# Side-chain substitutions in a minibinder against a Lactobacillus HTH psq-type protein

The target was an HTH psq-type domain-containing protein from Lactobacillus.

Target sequence: MKRAIRLSGDVYSIASFSKEFGYPYTKVLSLYDQGYRDQELVDKLKSEQLVIDGKTFKSLLQASQYYGIPPTTFYRYAKKGKLKKLIKRKKLLDKYDLN

Starting minibinder: MSEAARRIIETIDRLIASLRAMSADPGKRAEYMNPRFIFGIVDVYEATGSERVADVFNRKLVPAYMRGDDEAFLRAASELIDALEAARRRLQ

Predicted structure:
Amino acid sequence: MKRAIRLSGDVYSIASFSKEFGYPYTKVLSLYDQGYRDQELVDKLKSEQLVIDGKTFKSLLQASQYYGIPPTTFYRYAKKGKLKKLIKRKKLLDKYDLN
Amino acid sequence: MSEAARRIIETIDRLIASLRAMSADPGKRAEYMNPRFIFGIVDVYEATGSERVADVFNRKLVPAYMRGDDEAFLRAASELIDALEAARRRLQ
């Protein structure tokens, strides 16, 4: 295994770590290539989690599923810097059952 | 054929190749379900208007991926490839 992440006796590849812990593969790889290892890598990933409405998310994809918003819409609005507006609108629609 | 159409066709071909790789090796799905892939789907949807591409991706592929359902993922990937090929034909 060329790249290894070691945590409490378990050994992960970048792919298996990403799958097991739910962080995006490209983010994990980027931090690993920057020199973060093992627990220090985990701590860095936690510090860089996405924060929306005081909730933390490991990825935009995870956040889109949490809010029940189609990923293509969610990513499009994220690119425009308008996620807060999108989420506020979704919450209003859900409150009045106007899905 | 326009330069814009050529770029979308190239994007479609990359997306299909990625879907085939993810179908062939479940261990690589995390690597391939990345922002470049997802924005590629967005770009194809915006350029072609294919609701089928967006619907299969949003309602079938992503949920199957997130819950780790291999059989559902394979079915969704096959449907998405079909939708992408149909969108590709309309650009020609």

All structures and effects described here were computed, and none was confirmed by experiment.

## Helix 4 and its surroundings

The first mutant combined A30F, V62L and P63A. On binder helix 4, V62 rested against target L61, Q65 and P71, while P63 had no lasting contact; A30, on helix 2, grazed target A15, S18 and Y25. The combination was predicted to be strongly deleterious. No reliable binding mode emerged, and the loss could not be assigned to one substitution.

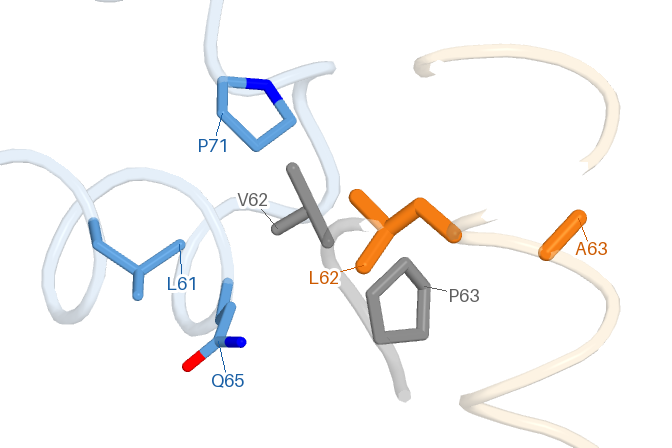
V62L and P63A near target L61, Q65 and P71, with old side chains in gray, new ones in orange and target residues in blue. The close-ups each come from a single predicted structure, whose polar contacts are dashed; the discussion ignores those that don't recur across predictions.

N58D altered a helix 4 asparagine that lay against target P70, P71 and T72 and hydrogen-bonded to both the backbone and side chain of T72. It was predicted to destabilize the complex. Aspartate kept these contacts, and others appeared elsewhere, so the contacts did not explain the result. One possibility is the cost of shielding a charge from water.

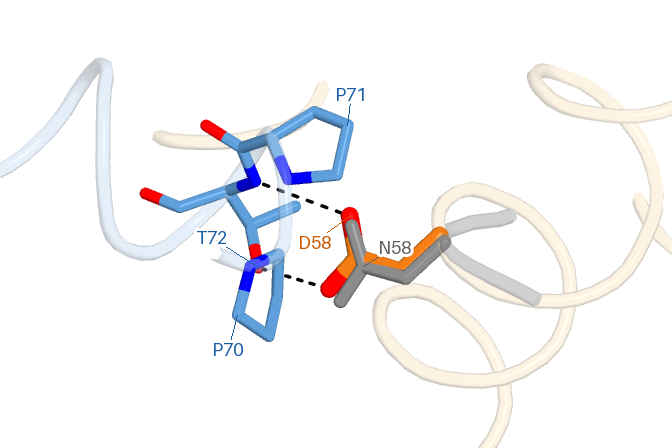
N58D beside target P70, P71 and T72.

G27F, F57H and Y65R were introduced together. Binder G27, on helix 2, only brushed target A15, whereas F57 and Y65 on helix 4 met target T72 and L61, respectively. A large destabilization was predicted, and the binder could not be placed with confidence. Replacing two aromatic contact residues with more polar ones may have contributed.

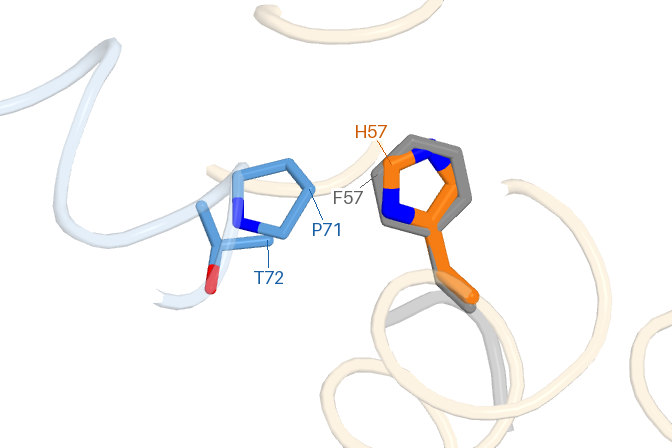
F57H near target P71 and T72, with the mutant superimposed on the earlier design's pose.

## Helix 3 opposite target Y75 and R76

I38Y replaced a helix 3 isoleucine that touched target Y75. This substitution was predicted to be highly deleterious, leaving the starting sequence as the best design so far. The mutant had no dependable docked structure, perhaps because the longer, rigid ring did not fit beside the target tyrosine.

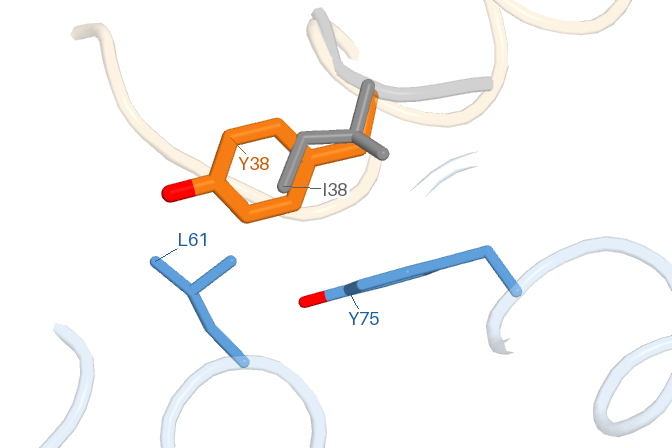
I38Y beside target L61 and Y75.

E46D shortened a helix 3 glutamate that lay along target R76 and formed a salt bridge with it. The change was predicted to be beneficial and was carried forward. Aspartate preserved the salt bridge, though not the packing in this model. With one fewer rotatable bond, it may have given up less freedom in pairing with the arginine.

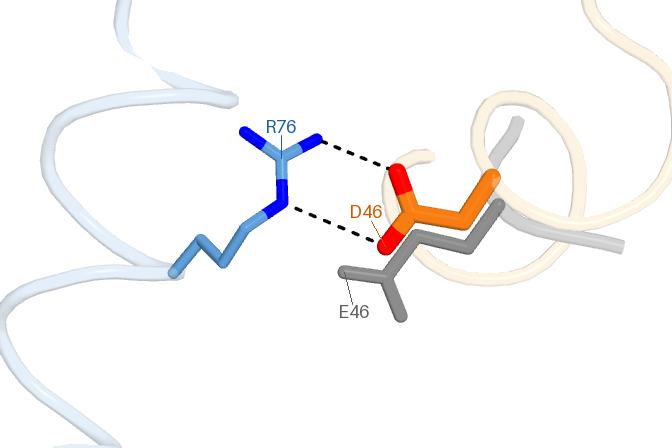
E46D opposite target R76.

The next mutant added A30G, P35D and M66L. Binder A30 skimmed target A15, S18, K19 and Y25; P35, on helix 3, grazed target T26; and M66, on helix 4, covered target L61, Q62 and Q65. The set was predicted to stabilize the complex, and all three joined E46D in the best design so far.

Binder D35 now touched target Y75 and hydrogen-bonded to it, while L66 retained only target Q65 and G30 brushed target Y25. Elsewhere, binder D43 gained a salt bridge to target K79, which F39 no longer touched, and binder N34 reached target T26. Binder I38 took over from V62 and Y65 against target L61. The new polar pairs plausibly helped, but no substitution was tested alone.

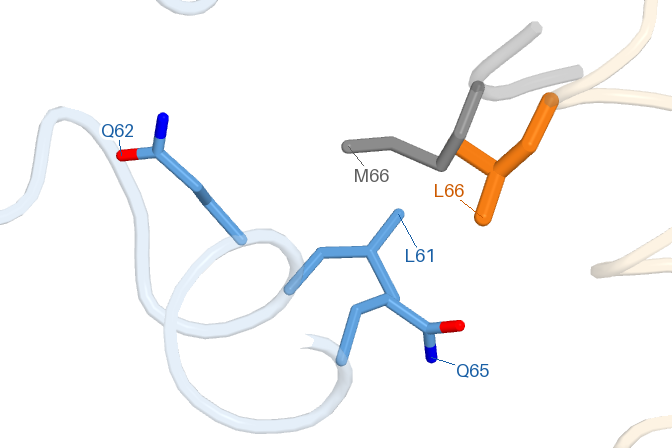
M66L near target L61, Q62 and Q65.

F39I removed a helix 3 aromatic ring that sat against target L60 and Y75. The predicted effect was severely deleterious. Isoleucine reached both residues, but binder D35 and I38 lost target Y75, with D35 moving to target S59 and the backbone of L60. A flat ring may have supported the arrangement around that tyrosine better than a β-branched side chain.

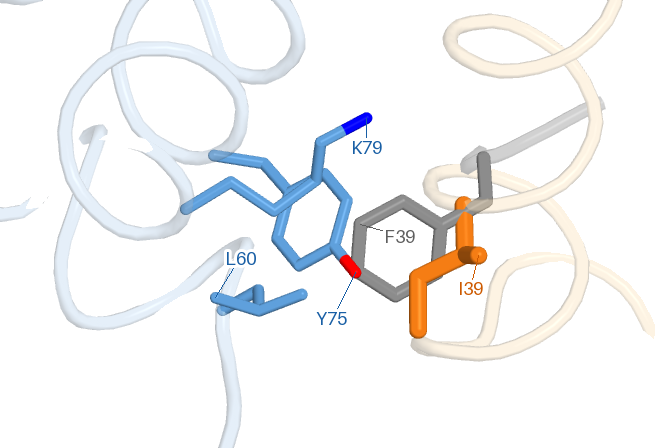
F39I among target L60, Y75 and K79.

## The rim and the surfaces beyond it

E31F exchanged a helix 2 glutamate that leaned on target Y25. It was predicted to be neutral and was not retained. Phenylalanine touched the same tyrosine, suggesting that this contact depended little on charge.

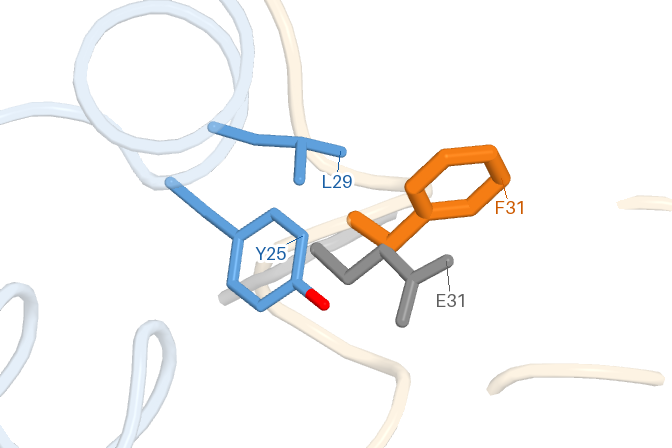
E31F near target Y25 and L29.

Another mutant carried N34H, F39Y and A54F. Binder N34, in a loop, contacted target T26; F39 met target L60 and Y75; and A54, on helix 4, lay just within reach of target T72. Together they were predicted to destabilize the complex greatly. No trustworthy pose remained to show why, although a bulky ring at position 54 could have crowded target T72.

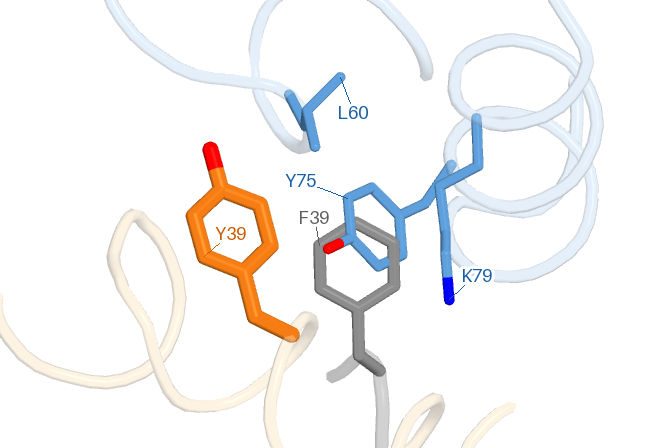
The F39Y substitution of the triple mutant near target L60, Y75 and K79.

V56I enlarged a helix 4 residue that had no persistent contact with the target. The prediction was neutral, and valine stayed. Isoleucine likewise found no partner, which probably explained the indifference.

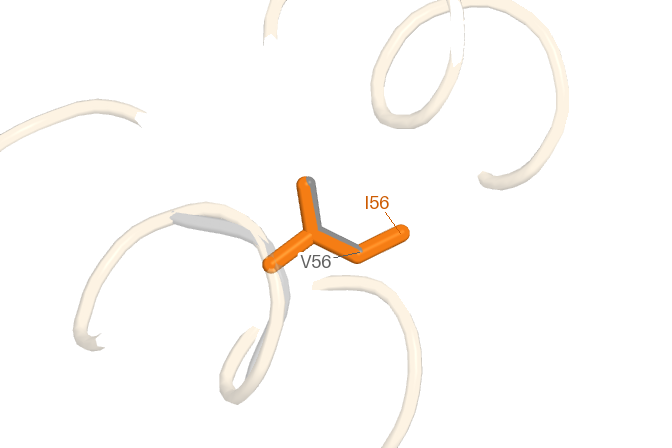
V56I, with no target residue near enough to draw.

E79Q removed a charge from binder helix 5, also at a site without regular target contact. Predicted stability was essentially unchanged, so glutamate was kept. Glutamine did not engage the target either.

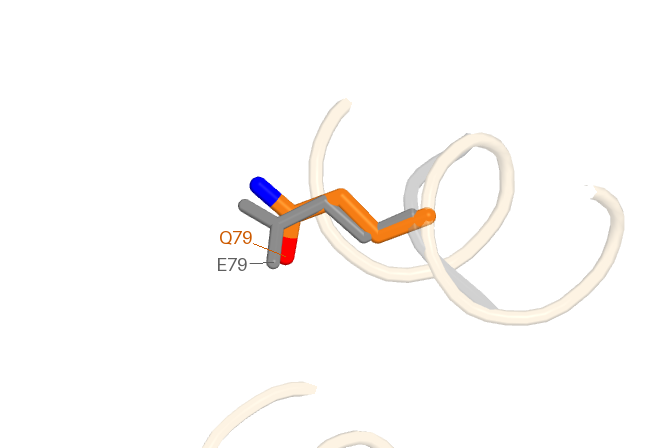
Binder substitution E79Q, with no target residue in drawing range.

## Helices 3 and 4 along target P70 to K79

F39Y was then made alone, adding a hydroxyl to the ring that contacted target L60 and Y75. It was predicted to be neutral and was not adopted. Tyrosine held target Y75 and traded L60 for K79, consistent with a preference for a six-membered aromatic ring. The earlier triple mutant's loss therefore probably involved N34H, A54F or an interplay among its substitutions.

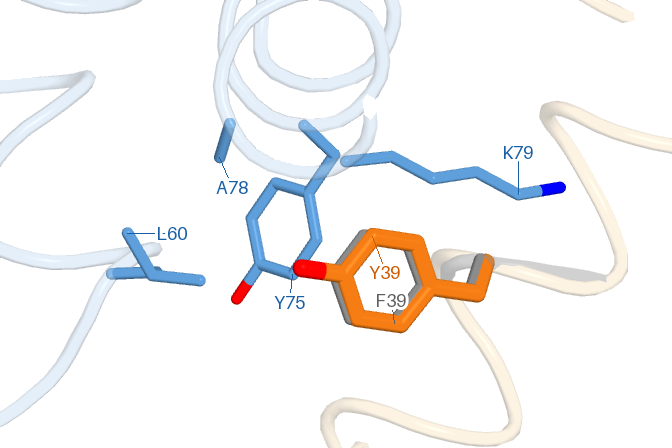
F39Y near target L60, Y75, A78 and K79.

V42S placed a small polar residue on helix 3, where valine had pressed against target T72 and R76. This was predicted to stabilize the complex, and the mutant became the best design so far. Serine still touched target T72 and added a hydrogen bond to its backbone. That bond apparently outweighed the packing against target R76 lost both here and at binder Y45.

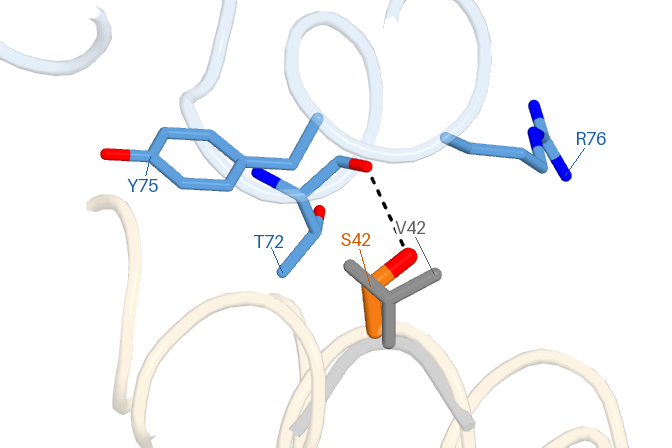
V42S beside target T72, Y75 and R76.

F39K substituted lysine for the binder ring, which now lay against target Y75 and K79. A strongly deleterious effect was predicted. Lysine kept only target Y75, and although binder I41 and Y65 gained contacts, D35 and S42 lost their hydrogen bonds to the target. As with isoleucine, removing the ring seemed to unsettle its neighbours, and repulsion from target K79 may have added to the cost.

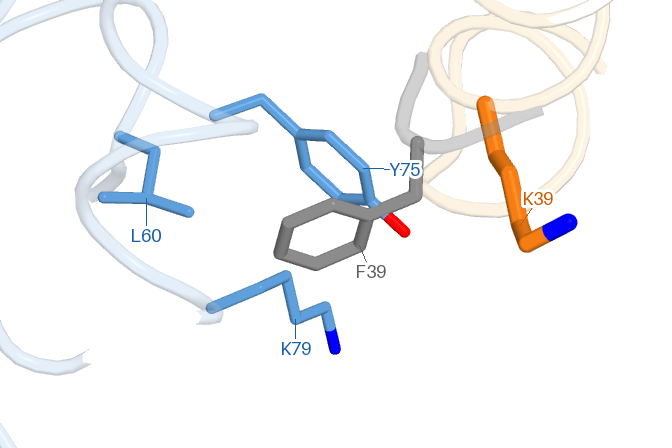
F39K among target L60, Y75 and K79.

E31L, F39W and N58E were combined next. Binder E31 had touched target Y25, F39 had met target Y75 and K79, and N58 had nestled against target P70 to T72, hydrogen-bonding to the threonine. The mutant was predicted to be sharply destabilizing and gave no credible bound arrangement. N58E was a reasonable suspect given the N58D result, but the larger tryptophan could also have interfered.

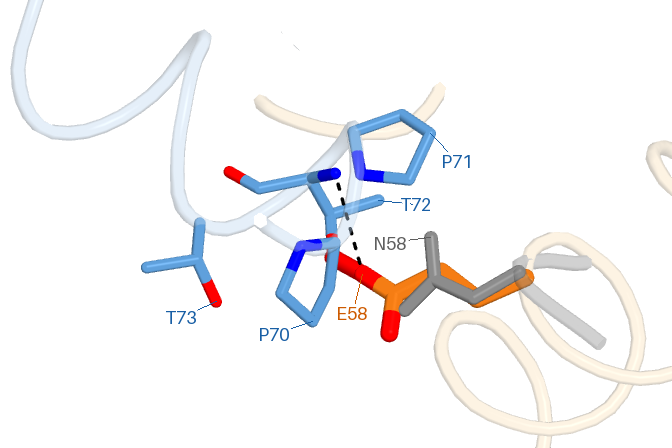
N58E near target P70, P71, T72 and T73.

V62W enlarged the helix 4 valine, by now in contact with target P71 alone. It was predicted to destabilize the complex severely. Tryptophan spanned target L61, Q65 and P71, and helix 3 gained some contacts, but binder S42, N58 and L66 lost their packing against target T72, P71 and Q65, respectively. The large ring probably won its contacts by displacing better-fitted ones.

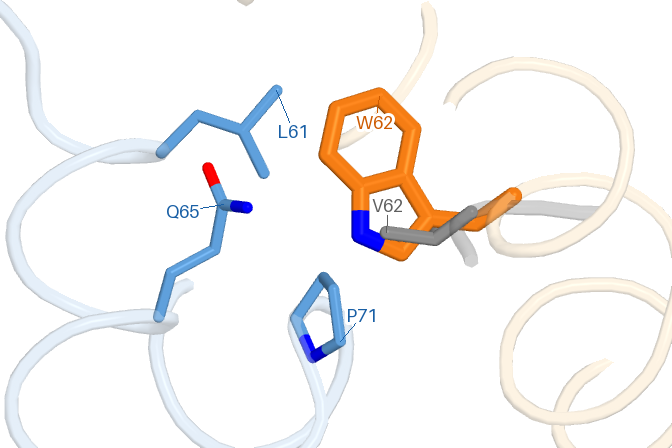
V62W beside target L61, Q65 and P71.

## The interface as a whole

The best design overall carried A30G, P35D, V42S, E46D and M66L. Its interface was modelled with confidence, and its complex was predicted to be far more stable than the starting one.

Final minibinder: MSEAARRIIETIDRLIASLRAMSADPGKRGEYMNDRFIFGISDVYDATGSERVADVFNRKLVPAYLRGDDEAFLRAASELIDALEAARRRLQ

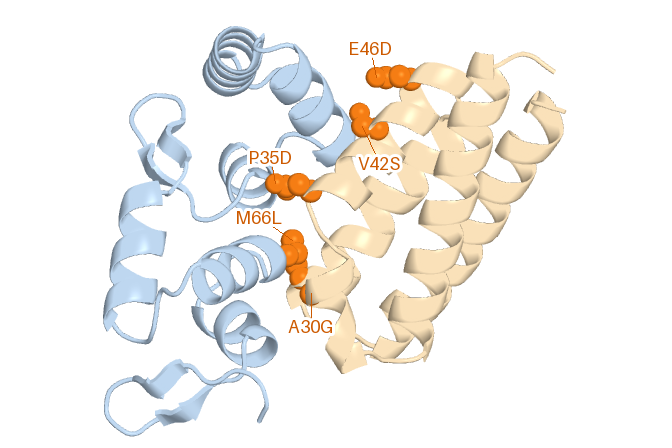
The final complex, with the target in pale blue, the binder in pale orange and side chains that differ from the start as orange spheres.

The predictions favored a binder that met target T72 with compact, uncharged hydrogen-bonding side chains, S42 and N58, with F57 packed alongside. Around target Y75 they favored isoleucine over tyrosine at binder position 38 and phenylalanine or tyrosine at 39. Binder D35 supplied a hydrogen bond there, although its benefit was seen only in combination. Short acidic residues, D46 and D43, paired with target R76 and K79, while the modest hydrophobic residues V62 and L66 covered target P71 and Q65.

Binder positions 31, 56 and 79 tolerated the single substitutions tried. The predictions disfavored a negative charge at 58, loss of the aromatic ring at 39, and large rings at 38 or 62, even where the larger side chain touched more of the target.